# Binder mutations against an RNA polymerase sigma factor

An arginine on one helix of the target meets both acidic and hydrophobic side chains of the starting binder. The target is an RNA polymerase sigma factor from Actinomycetota, possibly a single domain of it, and the binder is a 68-residue helical miniprotein. All structures and effects on binding here are computed predictions, not measurements.

Target sequence: MDDALSDVQLLAHVREGDRGALHELFLRHEAWVAARVRRRCADPDVVDEVVQDTFLTVWRSADRYSGSGDVAAWIWGIAIRTLLHRLRPRKSVLHRLTHLRTEHDPSAEEAVLERLEHSDAGRALARLSPELRAVVQATVLDGLTTREAATLLGIPAGTVKSRMSRARTELKEALL

Starting binder: MDEEPKRRLRELLVELVDRIEERVDPDDQSDEQVAILAILIIGDVIRRMDALSPEEAREKMEAIREYL

This is the structural model for those sequences.
Amino acid sequence: MDDALSDVQLLAHVREGDRGALHELFLRHEAWVAARVRRRCADPDVVDEVVQDTFLTVWRSADRYSGSGDVAAWIWGIAIRTLLHRLRPRKSVLHRLTHLRTEHDPSAEEAVLERLEHSDAGRALARLSPELRAVVQATVLDGLTTREAATLLGIPAGTVKSRMSRARTELKEALL
Amino acid sequence: MDEEPKRRLRELLVELVDRIEERVDPDDQSDEQVAILAILIIGDVIRRMDALSPEEAREKMEAIREYL
């Protein structure tokens, strides 16, 4: 019978300084994290850095996991935030916007994204046409590049760009 | 409680979105992604304003003014 520890149990050991528990979480999750980051970023050096930084953040922030919810989703939230930070210095505006909440909670961005499903922002997203919602989902929520989103959705890259712009206008009008 | 701090915070949040949108290059996907995510985050703040204390509203206004 398999007595392997759960992800939550492994995180509890990581909180206590158990490097073996971190290594086990890495073995379980690295491949799929890397694959998802790779779909969003073509530069293999950036992919490697994002994966490494993700698990360093798991090590440093294990005590910030709330104890509920999917550990894999929490790790992915760290990975997507790490990728967005690495893409361009202009992304610093987004990081400064997180100061509108609690800046010492590294899961705050994950909580915001989860909350979108159950909020007025989530309802505004649901009211977009299926075509506009698909490009926002692929690019903003899943972090795909224009080229990746175009491939996924079977549409030209220029169409991804124009639909993103229209979605921005509609979301602003619905929320602001 | 006085509604004035919340009304001013709403005005500043809308102004911040306008400034972010002024800098969007439609050919730069990163600018569009940031703008859309900012609208979602700022919209969430606006929709939850009734839960803010006057001190929280003032703190957020001070933080926003540094970037305007």
């Amino acid at each position: 019978m398999d007595d392997a520890l759960s992800d939550v149990q492994l995180l509890a050991h990581v909180r206590e300084g158990d490097r073996g528990a971190l290594h086990e979480l890495f073995l379980r999750h690295e491949a799929w994290v890397a694959a998802r980051v790779r779909r969003r970023c073509a530069d293999p050096d950036v992919v490697d850095e994002v994966v490494q930084d993700t698990f360093l953040t798991v090590w440093r922030s294990a005590d910030r996991y709330s104890g509920s919810g999917d550990v894999a989703a929490w790790i992915w939230g760290i990975a997507i935030r790490t990728l967005l930070h690495r893409l361009r210095p202009r992304k610093s505006v987004l990081h400064r916007l997180t100061h509108l909440r609690t800046e010492h909670d590294p899961s705050a961005e994950e909580a915001v994204l989860e909350r979108l499903e159950h909020s007025d922002a989530g309802r505004a997203l649901a009211r977009l046409s299926p075509e506009l919602r698909a490009v926002v989902q692929a690019t903003v929520l899943d972090g795909l590049t224009t080229r990746e989103a175009a491939t996924l959705l079977g549409i030209p890259a220029g169409t991804v760009k124009s639909r993103m712009s229209r979605a921005r206008t509609e979301l602003k009008e619905a929320l602001l | 409680m006085d509604e004035e701090p919340k009304r001013r915070l709403r005005e500043l949040l809308v102004e911040l979105v306008d400034r972010i949108e002024e800098r969007v290059d439609p050919d730069d996907q990163s600018d569009e992604q940031v703008a859309i995510l900012a609208i979602l985050i700022i919209g969430d703040v606006i929709r939850r304003m009734d839960a803010l204390s006057p001190e929280e509203a003032r703190e957020k206004m001070e933080a926003i003014r540094e970037y305007l």

That arginine is Arg168. The binder's second helix runs past it and over hydrophobic target residues including Val136, Val140, Met164 and Leu171. Each mutant alters the binder and is built on, and compared with, the best design so far.

## Mutant 1

Asp31 to Gln, Ile36 to Tyr and Val45 to Asp all fall in helix 2. Ile36 rests against target Val136, Val140, Met164 and Arg168, while the other two lack stable contacts.

Predicted binding is greatly reduced, with no reliable pose, so the starting design stays. Tyrosine may be too large for this site, but the three effects cannot be separated.

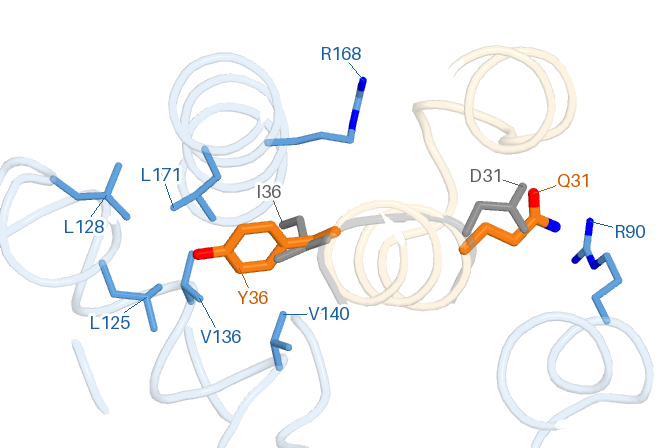
Ile36 to Tyr and Asp31 to Gln overlaid on the earlier pose near target Arg90, Val140 and Arg168, with old side chains gray, new ones orange and target residues blue. Here and below, any dashes link polar atoms that lie close in one sampled model; some don't hold up in repeat predictions, and the text doesn't count them.

## Mutant 2

Leu16 to Phe enlarges a helix 1 residue that grazes target Leu97.

The mutation is predicted to be neutral and is not kept. The binder shifts, and the ring finds no lasting partner.

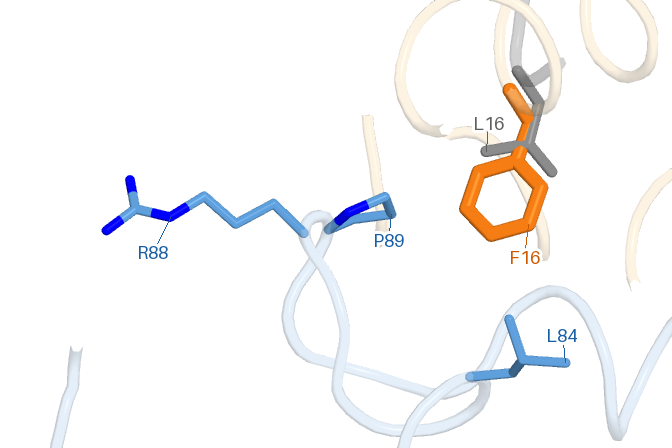
Leu16 to Phe near target Leu84, Arg88 and Pro89, with the old binder overlaid on the new pose.

## Mutant 3

Leu37 to Arg replaces a helix 2 residue lying against target Leu94 and Val140. Lys60 to Leu, in helix 3, removes a hydrogen bond donor to the backbone of target Leu100.

The modelled interface improves, and both mutations carry forward. In a shifted pose, Arg37 lies along Val140 and hydrogen-bonds to its backbone, while Leu60 has no stable contact. Arginine's long chain and polar tip may suit this spot, though binder Gln29 and Gln33 lose backbone hydrogen bonds and neither mutation is tested alone.

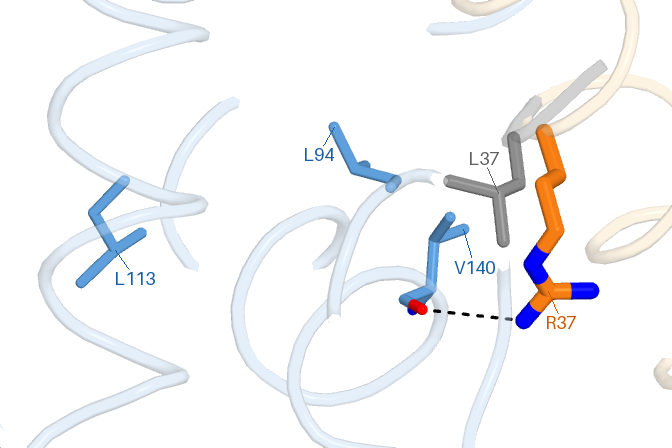
Leu37 to Arg with target Leu94, Leu113 and Val140.

## Mutant 4

Arg23 to Glu, Gln29 to Asp and Val34 to Asp make the binder more acidic. Only Gln29, early in helix 2, touches the target, at Thr146 and Lys161.

Predicted binding is improved, making this the best design so far. The pose moves and Asp29 hydrogen-bonds to Thr146, while Glu23 and Asp34 have no steady partners. Negative charge plausibly complements this arginine-rich surface.

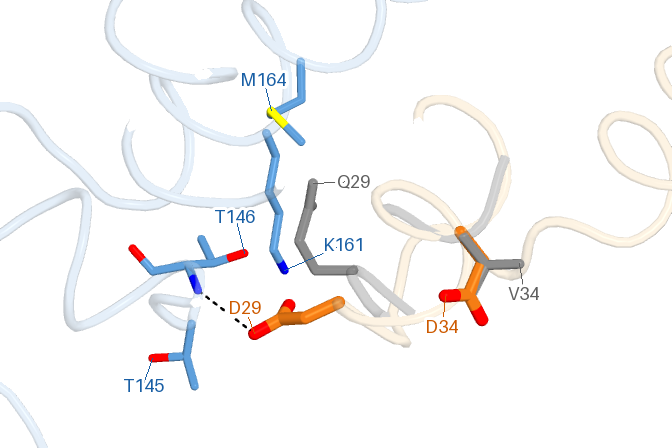
Gln29 to Asp and Val34 to Asp with target Thr145, Thr146, Lys161 and Met164.

## Mutant 5

Arg19 to Lys and Glu23 to Arg change helix 1 residues without stable contacts. Ile36 to Asp changes the residue seated among target Val136, Val140, Met164 and Arg168.

The set is predicted to be strongly deleterious, yields no trustworthy pose and is discarded. Burying a carboxylate among nonpolar groups is a likely cost, though the charge reversal at 23 may contribute.

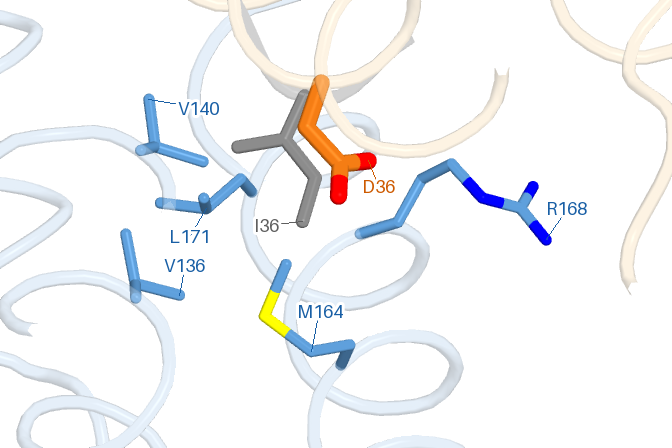
Ile36 to Asp overlaid on the earlier pose, among target Val136, Val140, Met164 and Arg168.

## Mutant 6

This mutant combines Glu21 to Phe, Asp29 to Thr and Ile42 to Glu. Glu21, in helix 1, forms salt bridges with target Arg168 and Lys172, Asp29 hydrogen-bonds to target Thr146, and Ile42 brushes target Leu176.

The modelled interface deteriorates sharply, leaving no credible pose, and nothing is kept. Phenylalanine cannot pair with the basic residues, which may be part of the cause.

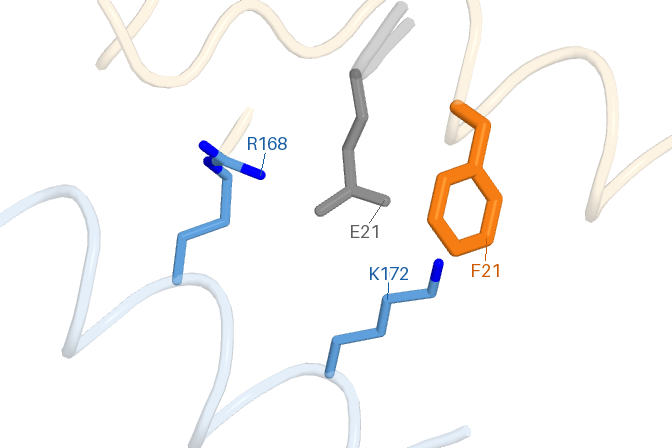
Glu21 to Phe overlaid on the earlier pose, beside target Arg168 and Lys172.

## Mutant 7

Glu32 to Asp, Ala35 to Val and Arg37 to Thr lie along helix 2. Glu32 pairs with target Arg168 and rests on Met164 and Ser165, Ala35 skims Arg168, and Arg37 leans on target Val140.

Together they are predicted to impair binding severely and are dropped. Asp32 pairs with target Lys161 instead, Val35 presses on Arg168, and Thr37 hardly reaches Val140. Binder Glu21 also loses its bridge to Arg168, so stripping that arginine of acidic partners may be the cost.

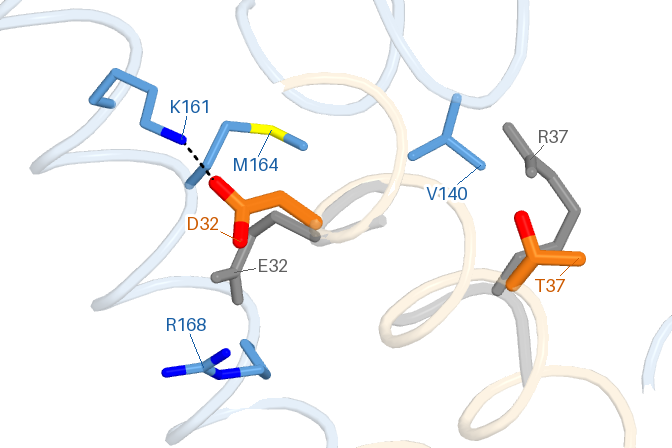
Glu32 to Asp and Arg37 to Thr with target Val140, Lys161, Met164 and Arg168, the old binder overlaid on the new pose.

## Mutant 8

Asp28 to Glu lengthens an acid in the loop before helix 2, where it has no stable target contact.

The mutation is predicted to be beneficial and joins the best design so far. Glu28 has no steady partner either, so its contacts do not explain the gain.

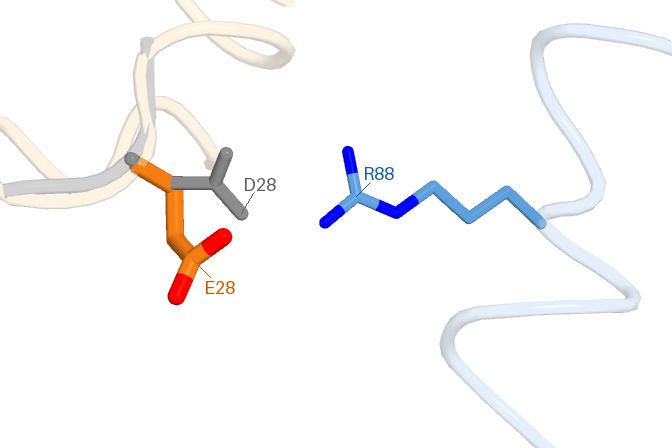
Asp28 to Glu near target Arg88, with the old binder overlaid on the new pose.

## Mutant 9

Ile36 to Leu swaps isomers at the site formed by target Val136, Val140, Met164 and Arg168.

Predicted binding is greatly reduced, and isoleucine stays. Leucine keeps these neighbors and adds target Ala167. Elsewhere, new backbone hydrogen bonds appear, but binder Asp29 loses a hydrogen bond to Thr146 and binder Ile39 leaves target Leu175. The site seems to select for shape as well as hydrophobicity, which also fits the tyrosine and aspartate mutants.

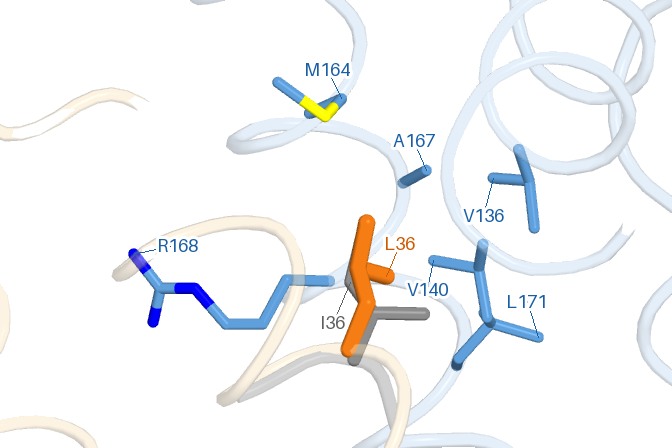
Ile36 to Leu among target Val136, Val140, Met164, Ala167 and Arg168.

## Mutant 10

Ile42 to Pro changes a helix 2 residue that now sits against target Leu97.

The mutation is predicted to be strongly deleterious and is set aside. Pro42 makes no lasting contact, the pose shifts, and binder Leu16, Val17 and Ile20 lose packing. Proline probably distorts the helix and, like the glutamate tried here, offers less hydrophobic reach.

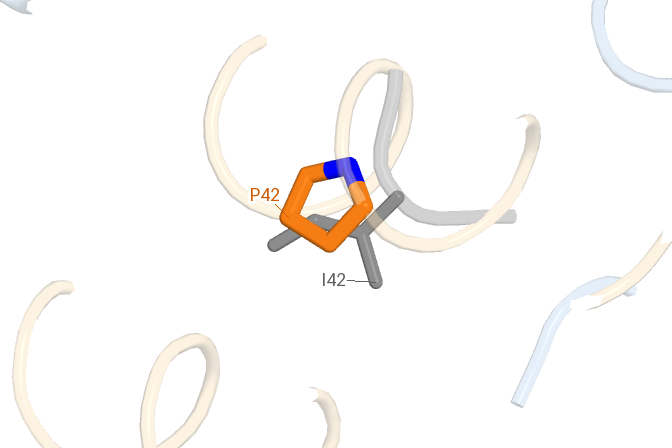
Ile42 to Pro with the old binder overlaid on the new pose and no target residue close enough to draw.

## Mutant 11

Gln33 to Val and Asp34 to Val alter neighbors in helix 2. Gln33 lies against target Thr139 and Val140, and Asp34 by now forms a salt bridge with target Arg90.

Predicted binding is reduced, so neither is kept. Val33 retains only Val140, Val34 has no stable partner, and binder Ile20 and Glu23 also lose Arg90. Releasing that arginine is a plausible cause.

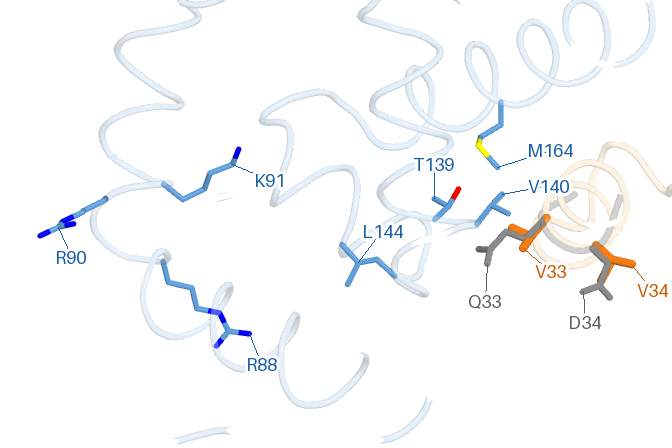
Gln33 to Val and Asp34 to Val near target Arg90, Thr139 and Val140.

## Mutant 12

Asp29 to Gln restores the starting residue where aspartate hydrogen-bonds to the side chain and backbone of target Thr146. Arg48 to Ala trims a residue resting on target Arg101 despite their like charges.

The modelled interface deteriorates greatly, and the pair is dropped. Gln29 keeps the hydrogen bonds and Ala48 loses contact. The pose shifts and binder Ile20 and Glu23 leave target Arg90, but which mutation is responsible is unclear.

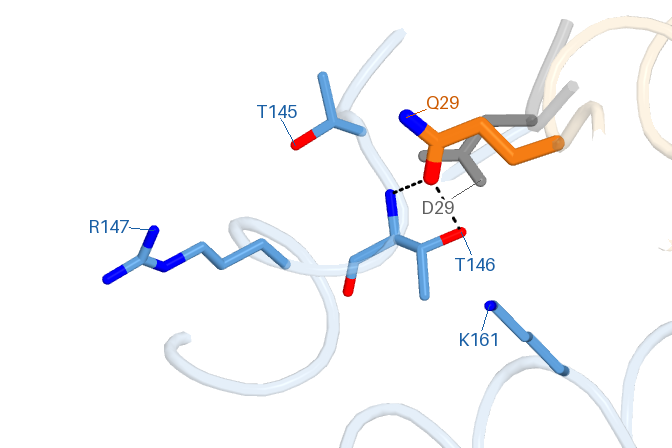
Asp29 to Gln with target Thr145, Thr146, Arg147 and Lys161.

## Mutant 13

Glu32 to Leu, Ala38 to Ile and Ile41 to Val reshape helix 2. On the target, Glu32 pairs with Arg168, Ala38 touches Leu94, and Ile41 meets Leu97, Thr98 and Glu109.

The combination is predicted to impair binding heavily and is not kept. Leu32 lies against Arg168 but cannot balance its charge, Ile38 stays on Leu94, and Val41 touches Leu94 and Leu97. As with Asp32, the lost salt bridge is a suspect, though never isolated.

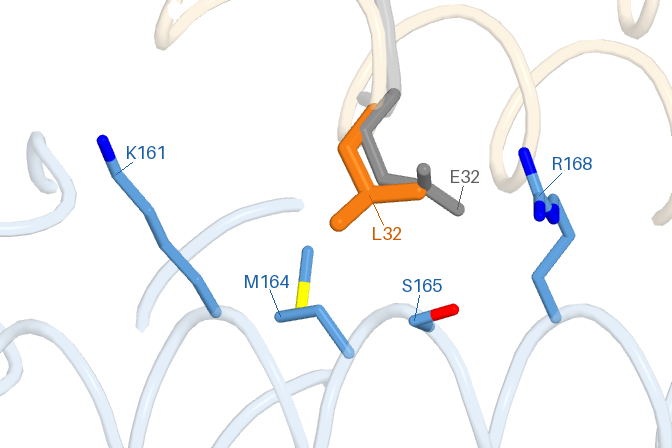
Glu32 to Leu with target Lys161, Met164, Ser165 and Arg168.

## Mutant 14

Leu13 to Phe, in helix 1, and Ile64 to Val, in helix 3, change residues that graze target Leu97 and Val93, respectively.

Predicted binding is reduced, and both are discarded. Phe13 settles onto Leu97, while Val64 still only skims Val93. These contacts do not explain the loss.

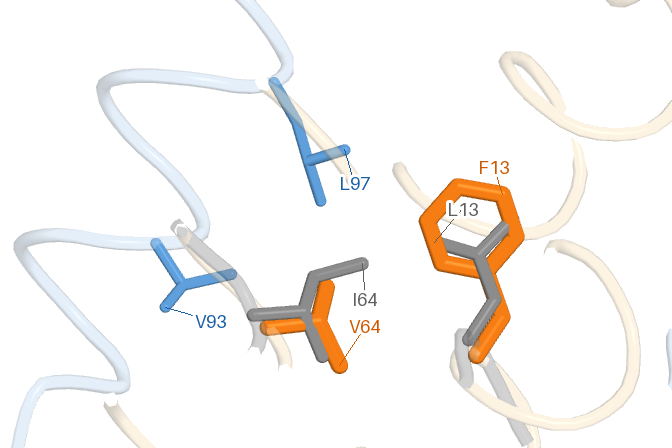
Leu13 to Phe and Ile64 to Val with target Val93 and Leu97.

## Mutant 15

Leu52 to Met changes a loop residue brushing target Leu100. Leu60 to Ala shortens one resting on target Leu97 and Leu100.

Predicted binding is essentially unchanged, and the best design so far stands. Met52 still brushes Leu100 and Ala60 keeps it, but positions 41, 42 and 60 of the binder lose Leu97. This edge appears tolerant.

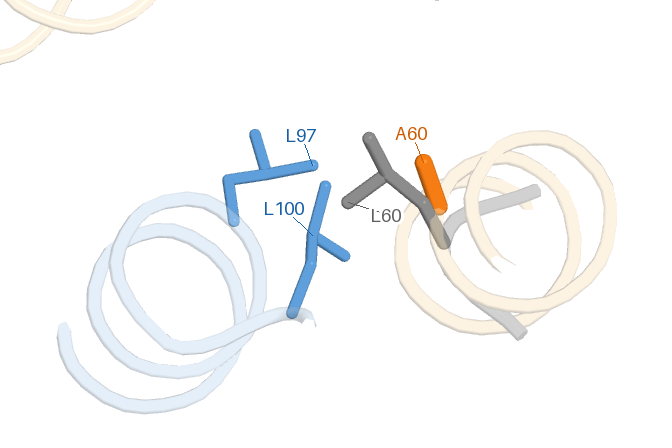
Leu60 to Ala with target Leu97 and Leu100.

## Mutant 16

Ile39 to Lys puts a charge in helix 2 where isoleucine meets target Arg168, Leu171, Lys172 and Leu175.

The mutation is predicted to be highly deleterious, so Ile39 remains. Lysine keeps those neighbors but brings positive charge close to Arg168, and binder Glu21 loses its bridge to Lys172. Repulsion and a partly buried charge probably both count.

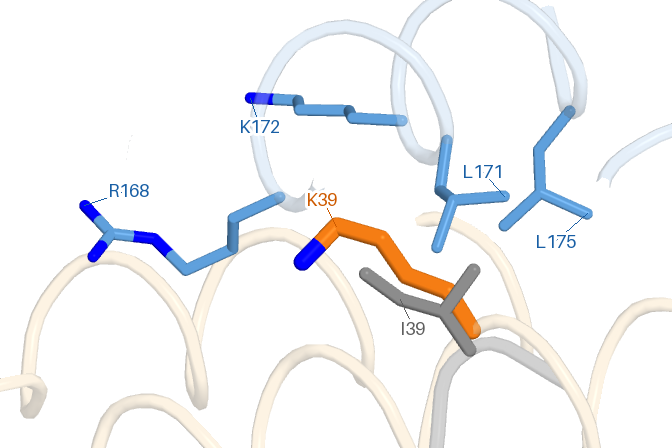
Ile39 to Lys among target Arg168, Leu171, Lys172 and Leu175.

## Mutant 17

Asp31 to Trp replaces a helix 2 acid that now bridges target Arg88 and Arg90.

The modelled interface deteriorates sharply, and the mutation is dropped. Trp31 lies against target Arg168 instead, while binder Glu23 loses its bridge to Arg90 and Asp29 a hydrogen bond to Thr146. Charge pairing seems more useful here than aromatic bulk, consistent with the earlier mutant containing Gln31.

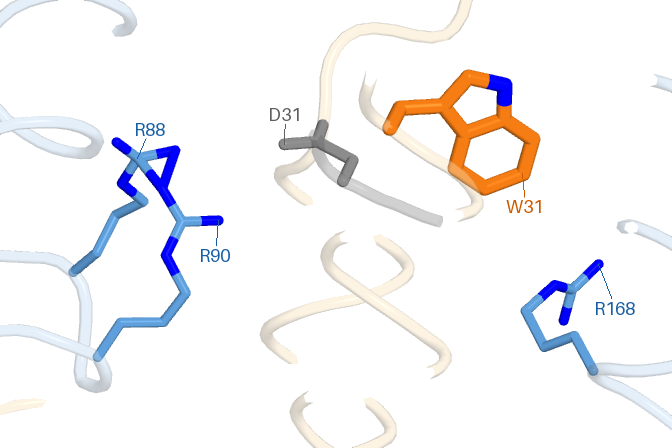
Asp31 to Trp with target Arg88, Arg90 and Arg168.

## The best design and what the target favors

The overall best is mutant 8, carrying Arg23 to Glu, Asp28 to Glu, Gln29 to Asp, Val34 to Asp, Leu37 to Arg and Lys60 to Leu. Its interface is modelled with confidence, and predicted binding is greatly improved over the start.

Final binder: MDEEPKRRLRELLVELVDRIEEEVDPDEDSDEQDAIRAILIIGDVIRRMDALSPEEARELMEAIREYL

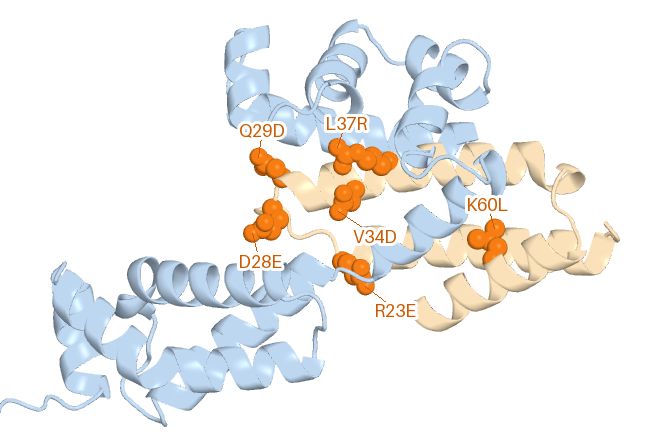
The final complex, with the target pale blue, the binder pale orange and side chains that differ from the start as orange spheres.

The predictions favor an intact helix 2 with well-fitted hydrophobic residues: binder Ile36 against target Val136, Val140 and Met164, Ile39 against target Leu171 and Leu175, and Ile42 against target Leu97.

Around these, they favor acids facing the target's basic residues. Binder Glu21 pairs with Arg168 and Lys172, Glu32 with Arg168, Asp31 with Arg88 and Arg90, and Glu23 and Asp34 with Arg90. Binder Asp29 at target Thr146 and Arg37 at target Val140 complete this face. Among these positions, only 31 is tested alone.

The predictions disfavor reshaping position 36, even to leucine, placing positive charge at 39 or proline at 42, and trading the arginine-facing acids for hydrophobic side chains.